# Side-chain replacements in a minibinder for a 2'-5' RNA ligase

The target is a 2'-5' RNA ligase from Lacrimispora.

Target sequence: MDTRTIMIFPEFHNMDVIHFYRDQYDPLSAFVRPHITLVFPFQSNMSNDRLDKHIKDKLMNIKSFELILHGVSKHPDELGNYLFLDIIEGKEHIHEIHEKLYSDQLEEYKKGCPYTPHLTLGNLDSIDKLDKAYLDVSICDETFRTVINTISVEMIGPQGESLIISEHKLSE

Starting binder sequence: MEFSGYVLKSPEGYRSFIVQAGNKKAEYENAPESEKPALEEEIRAFARKMLEPESAEAFLEELFGLN

Folding the sequences together gives this model.
């Protein structure tokens, strides 16, 4: 039984800035690239071919879109003290893709919680450390712009490794 | 120790739990005995934060032994 996710792996010309902060503040930085999760980890015996057919069907009419990130926000919750890089353009497209992917074949894996698309820069182990990381990153005045044209399927390894097993192109 | 069999409070935390659990277990096992009580306290808080209550107790029993 495999554990898979469906993600956007955005690429920016100034990606080294994101890597610099993730290396300091995100325990997952060595395990997975910067990403926006569309479908959260699910365990299933579904074949890769069936999953790919589902994704292709749901994304058939979804066009490439602009993604713009700027600024950071603190998001403490029960799972962690997260530092997010804010999405200022592209949220509506991402939300639409998320909803479409969780229909039909994947509906049984959808949780009832609200979905807020995000790119994580850090997960700190206390509010005090989160506040300090927030101030540190807030000095940065970078804007991250790209066009999203690819949706990726990831398999998560037993130590949390990231393996991309398929990619799906969006329409122009 | 296999970390993939425990029930998380949220599927969003799956990779984070596996990675952090592995790191915390290794840190605990390699620590001087004088440091282990504080590390145990930290691991107990971590497990109860990330896992559903029954899974958290099962994880802690496997790591620190039955009581």
């Amino acid at each position: 039984m495999d554990t898979r996710t469906i993600m956007i792996f955005p690429e920016f010309h100034n990606m080294d800035v994101i890597h610099f902060y993730r290396d300091q503040y995100d325990p997952l930085s060595a395990f997975v690239r910067p990403h926006i999760t569309l479908v959260f980890p699910f365990q299933s015996n579904m074949s890769n071919d069936r999953l790919d057919k589902h994704i292709k069907d749901k994304l058939m009419n979804i066009k490439s879109f602009e993604l713009i990130l700027h600024g950071v926000s603190k998001h403490p919750d029960e799972l962690g003290n997260y530092l997010f890089l804010d999405i200022i353009e592209g949220k509506e497209h991402i939300h639409e893709i998320h909803e479409k992917l969780y229909s039909d074949q994947l509906e049984e894996y959808k949780k009832g919680c609200p979905y807020t698309p995000h790119l994580t820069l850090g997960n700190l182990d206390s509010i005090d450390k989160l506040d300090k990381a927030y101030l540190d990153v807030s000095i940065c005045d970078e804007t991250f712009r790209t066009v999203i044209n690819t949706i990726s399927v990831e398999m998560i390894g037993p130590q949390g490794e990231s393996l991309i097993i398929s990619e799906h192109k969006l329409s122009e | 120790m296999e970390f993939s069999g425990y029930v998380l409070k949220s599927p969003e935390g799956y990779r984070s739990f596996i990675v952090q659990a592995g790191n915390k277990k290794a840190e605990y096992e390699n620590a001087p005995e004088s440091e282990k009580p504080a590390l145990e306290e930290e691991i107990r808080a971590f497990a109860r934060k990330m896992l559903e209550p029954e899974s958290a107790e099962a994880f802690l029993e496997e790591l620190f032994g039955l009581n």

All structures here are computed models, so every effect on binding is a prediction rather than a measurement.

## V19E

V19, in the binder's first helix, packs against target L28 and F31. Replacing it with glutamate is predicted to be strongly deleterious. The mutant has no reliably modelled binding position, probably because a carboxylate is costly to bury against hydrophobic side chains. The starting design remains the incumbent, the best design so far.

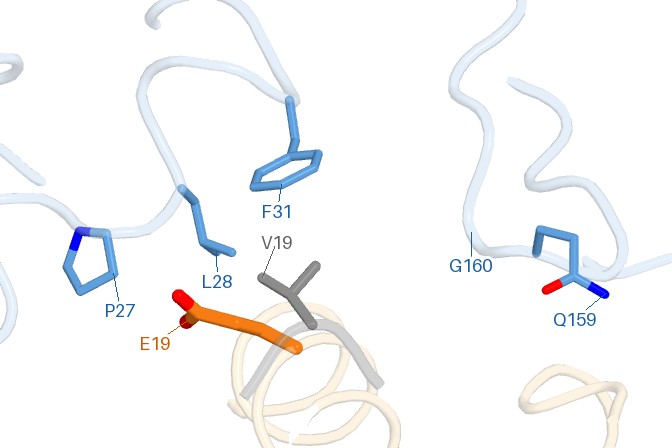
V19E near target L28 and F31, with the old side chain gray, the new one orange and target residues blue. The close-ups each come from a single predicted structure, whose polar contacts are dashed; the discussion ignores those that don't recur across predictions.

## S4V

Binder S4 lies in a loop and only grazes target Q43. With valine here, predicted affinity is essentially unchanged. Valine makes the same marginal contact, so it probably buries little extra surface. Serine stays.

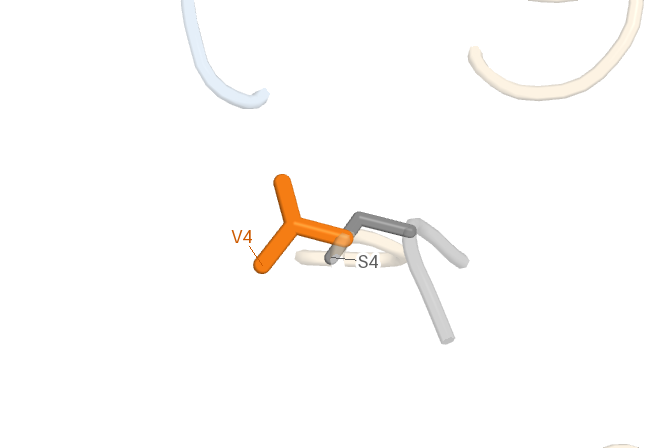
S4V, with no target residue close enough to draw.

## R15H

R15, in the binder's first helix, lies against target L28, V32, I156 and G160. It also forms a salt bridge with E154 and a hydrogen bond to the G160 backbone. The histidine mutant comes out far behind in the prediction and cannot be placed with confidence. Shorter and mostly uncharged, histidine probably cannot reproduce arginine's pairing with E154. Arginine stays.

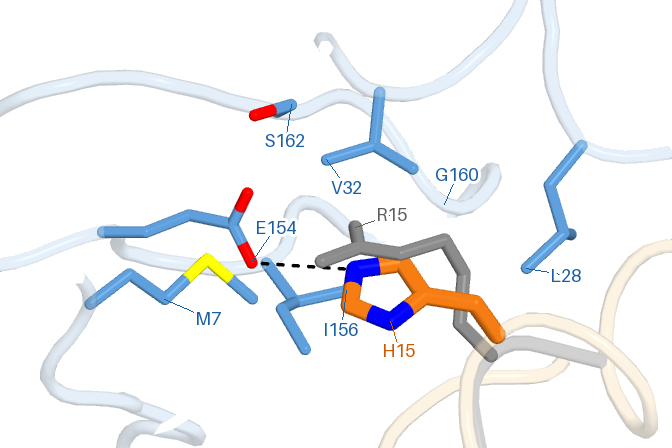
R15H with target L28, V32, E154, I156 and G160.

## R15E

Glutamate reverses the charge of the binder residue paired with target E154. This replacement is predicted to diminish binding sharply, and no dependable complex emerges. Repulsion between the carboxylates is a likely contributor, and the incumbent stands.

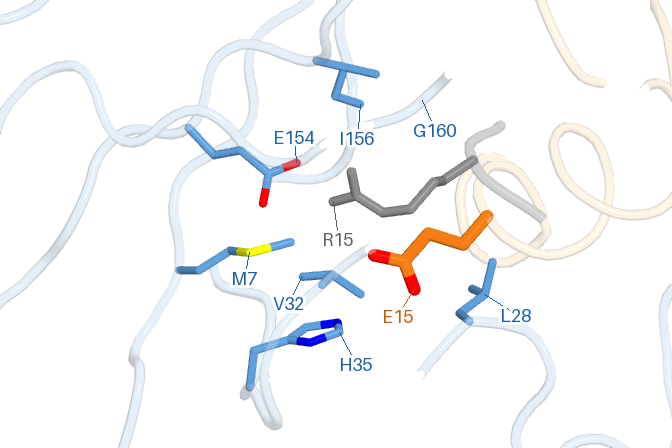
R15E among target L28, V32, E154 and I156.

## R15D

Aspartate puts a short acidic side chain where binder R15 spans target L28, V32 and I156 and meets E154. Predicted affinity is much lower, and the binder's placement is uncertain. Aspartate presumably lacks both the length and the charge this site favors, so it is dropped.

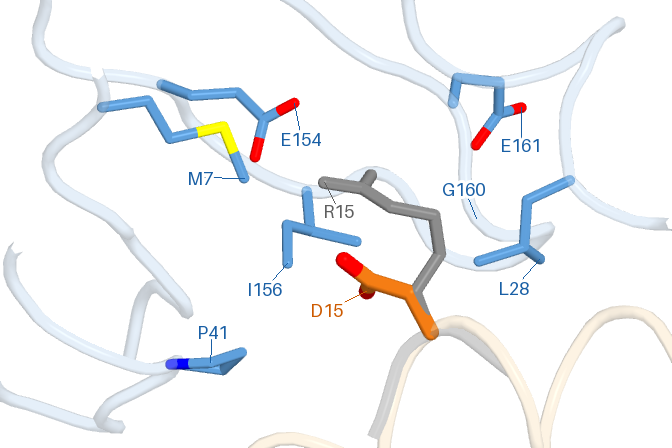
R15D laid onto the incumbent's pose, near target L28, E154 and I156.

## P11V

P11, early in the binder's first helix, rests against target K111. Valine here is predicted to be beneficial. It only brushes target F40 and P41, so the contacts do not explain the gain. Removing proline's ring may let the backbone settle differently. The P11V mutant becomes the incumbent.

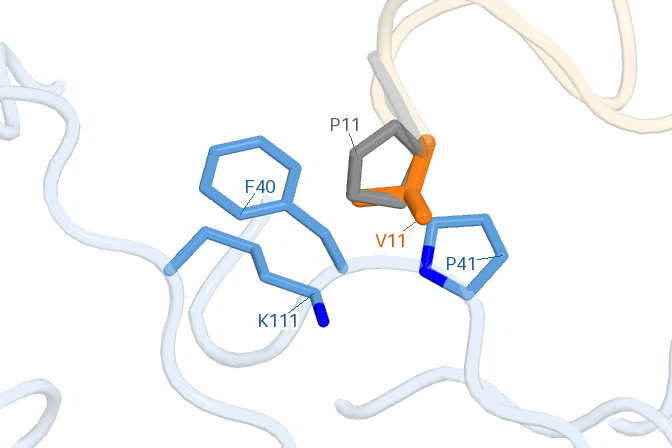
P11V beside target F40, P41 and K111.

## Y14K

Binder Y14, in the first helix, hydrogen-bonds to target T3 and packs against T3, P41 and I156. The lysine mutant comes out behind in the prediction. K14 still touches T3 and I156 but loses the hydrogen bond and the P41 contact. Elsewhere, binder S4 gains target P158 and binder V11 gains P41 and F42, while binder K49 and M50 lose target L79. A flexible chain is probably a poor substitute for the broad, hydroxyl-bearing ring. Tyrosine stays.

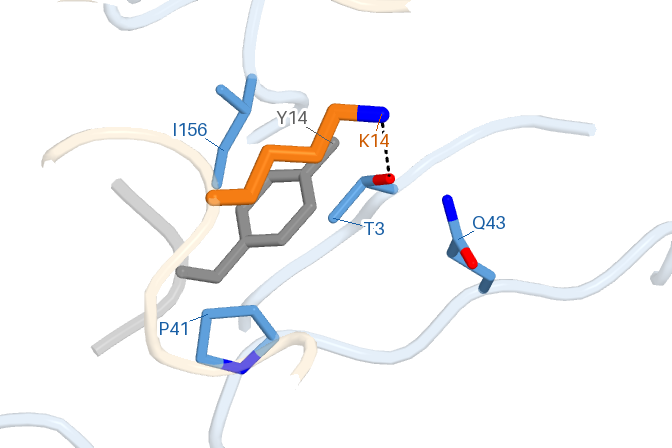
Y14K with target T3, P41 and I156.

## I18F

I18, one turn further along the binder helix, sits against target Q159. Phenylalanine is predicted to be severely deleterious and yields no trustworthy binding geometry. Its rigid ring may be too bulky beside this target loop. The incumbent keeps isoleucine.

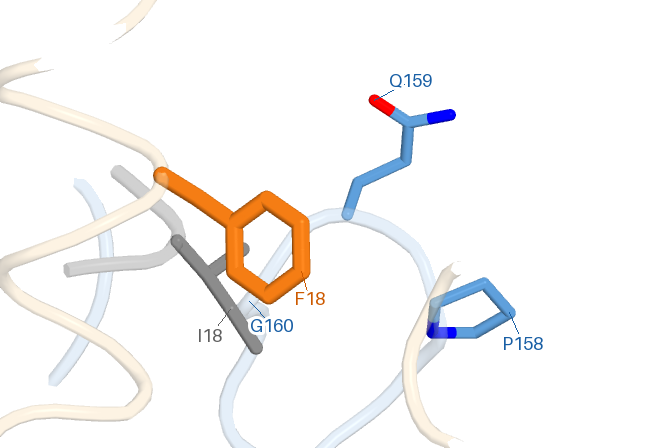
I18F beside target P158, Q159 and G160.

## E12D

Binder E12, in the first helix, packs against target F40, and aspartate shortens it without changing its charge. Predicted affinity is lower. D12 still touches F40, so the contacts offer no clear explanation, although aspartate's weaker helix preference could contribute. Glutamate is retained.

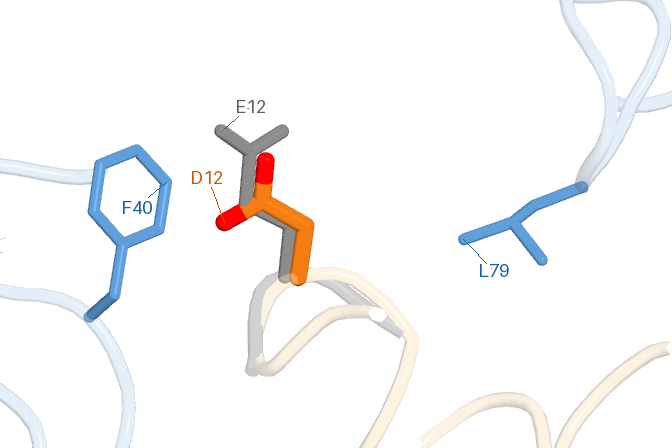
E12D with target F40 and L79.

## R15E in the P11V background

Binder R15, still paired with target E154, is replaced by glutamate in the design carrying V11. The mutant falls far behind in the prediction, again without a credible docked arrangement. P11V evidently does not offset the likely cost of reversing this charge, and arginine stays.

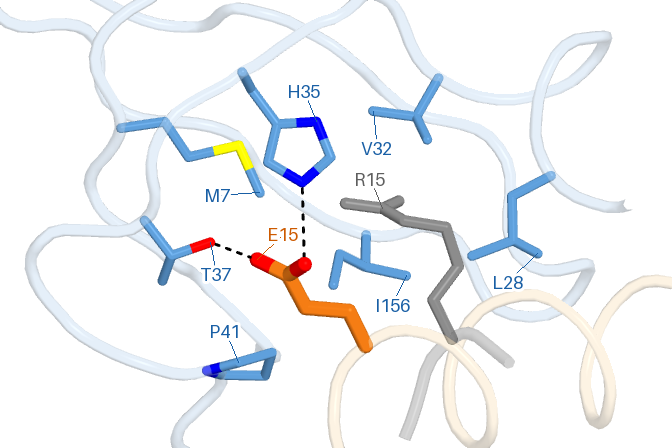
R15E near target L28, V32 and I156.

## V11A

Binder V11 makes only glancing contact with target F40 and P41. Trimming it to alanine is predicted to be neutral. A11 just reaches P41, which suggests that the earlier gain owes more to removing proline than to valine's bulk. The incumbent keeps V11.

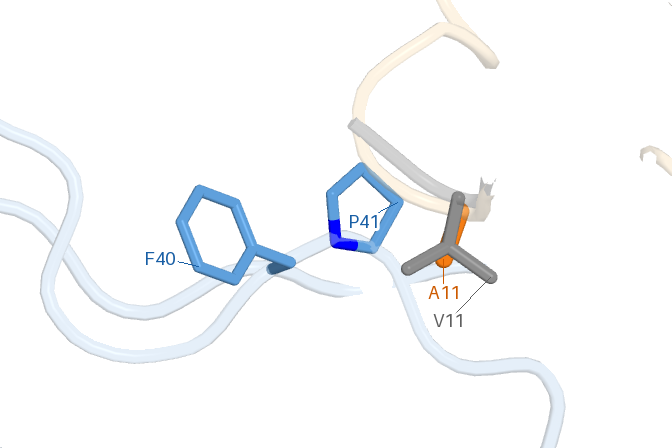
V11A next to target F40 and P41.

## S16L

S16, in the binder's first helix, lies at the fringe of target L28 and N123. Leucine is predicted to boost binding. L16 packs against L28, plausibly extending the hydrophobic patch formed with binder R15 and V19, and leucine also favors a helix more than serine does. P11V+S16L is the new incumbent.

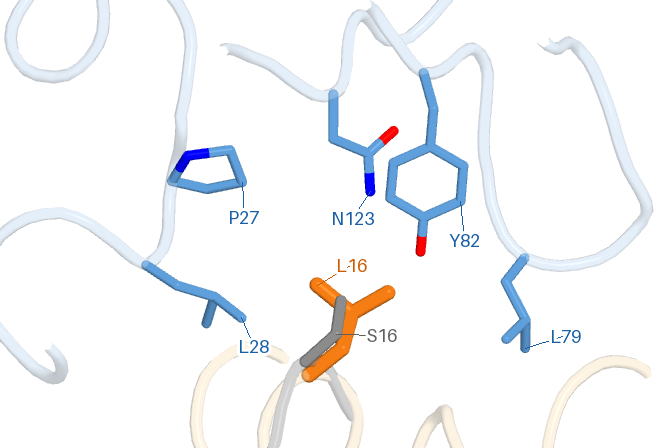
S16L with target P27, L28 and N123.

## F3Y

F3, in the binder's N-terminal loop, has no lasting contact with the target. The tyrosine mutant comes out ahead in the prediction. Y3 hydrogen-bonds to the backbone of target P158. Binder M1 also gains packing against target P41, F42 and Q43, while binder S4 loses a backbone hydrogen bond to Q43. The added hydroxyl probably helps anchor the loop in a new arrangement. F3Y+P11V+S16L becomes the incumbent.

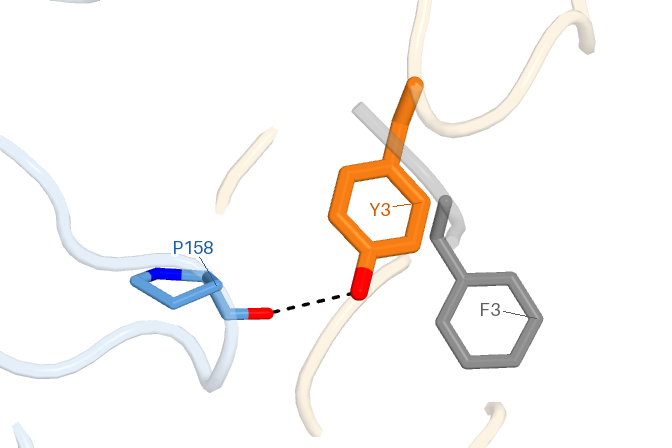
F3Y beside target P158.

## L16W

Binder L16 packs against target L28, and tryptophan greatly enlarges this side chain. Predicted affinity is far lower. W16 reaches target P27 and N123 as well as L28, but binder M1 loses target P41 and F42, and binder E12 loses a salt bridge to target K111. The large ring may shift the binder, gaining local contact at the expense of the wider fit. Leucine stays.

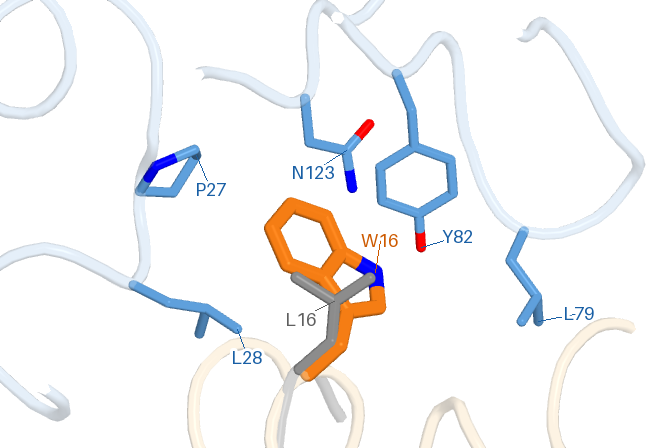
L16W with target P27, L28 and N123.

## R15Q

Glutamine offers a neutral, polar alternative to binder R15, which bonds to target E154 and the G160 backbone. It is predicted to diminish binding greatly. Q15 keeps the backbone hydrogen bond and the packing against L28, V32 and I156, but loses the salt bridge and the packing on G160. New contacts from binder L16 to target P27 and binder I18 to target G160 do not compensate. With so much preserved, this mutant is the clearest hint that the positive charge matters. Arginine is kept.

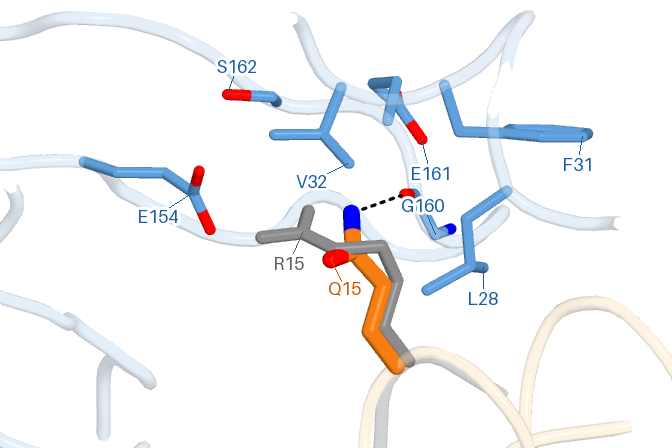
R15Q with target L28, V32, E154 and G160.

## S4R

In the incumbent, binder S4 has no persistent target contact. Arginine leaves predicted affinity about the same. R4 only skims target P158 and Q159 and probably remains largely in solvent. Binder L16 also loses its packing on target L28, so that contact may be only part of leucine's predicted benefit. The replacement is not carried forward.

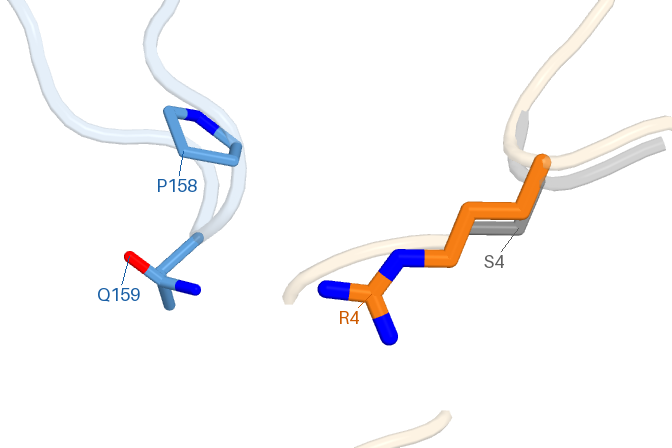
S4R near target P158 and Q159.

## E61R

E61, in the binder's third helix, makes no consistent contact with the target. Reversing its charge with arginine is predicted to be neutral. R61 likewise finds no partner, which probably explains the tolerance, although binder I18 gains contact with target G160. The incumbent stands.

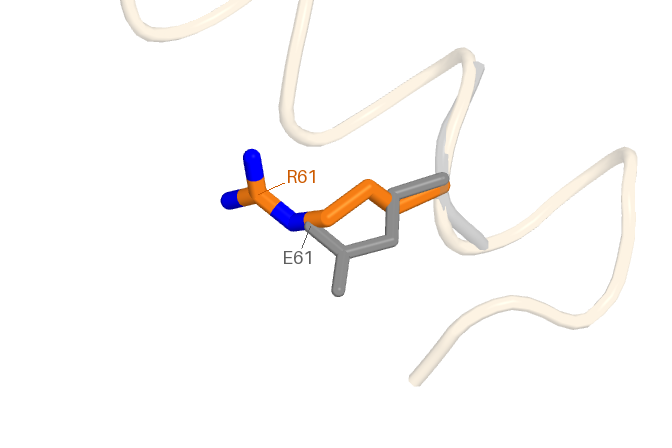
E61R, with no target residue near enough to show.

## F3Y+P11V+S16L

The best design overall carries F3Y+P11V+S16L. It comes out far ahead of the starting design in the prediction, and its interface is modelled with confidence.

Final binder sequence: MEYSGYVLKSVEGYRLFIVQAGNKKAEYENAPESEKPALEEEIRAFARKMLEPESAEAFLEELFGLN

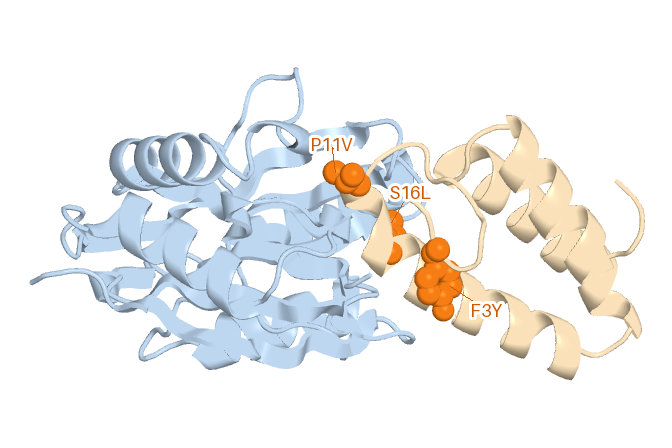
The final complex, with the target pale blue, the binder pale orange and the replaced side chains as orange spheres.

## What the predictions favor at this target

The binder's first helix carries most of the modelled interface. The predictions favor arginine at position 15, where it covers target L28, V32 and I156 and pairs with E154. They also favor tyrosine at 14 against target T3 and P41, and glutamate at 12 beside target F40 and K111. Aliphatic side chains suit the neighboring sites: leucine at 16 against target L28, isoleucine at 18 against Q159, and valine at 19 against L28 and F31.

At the edge, valine or alanine is preferred to proline at binder position 11, and tyrosine at 3 reaches the target P158 backbone. Binder positions 4 and 61 tolerate the replacements tried. Binder S10, K49 and M50 contact target L79, but their preferences are untested.

The predictions argue against removing the positive charge at binder position 15, adding an acid at 19, exchanging the ring at 14 for lysine, shortening the side chain at 12, or placing bulky aromatics at 16 or 18.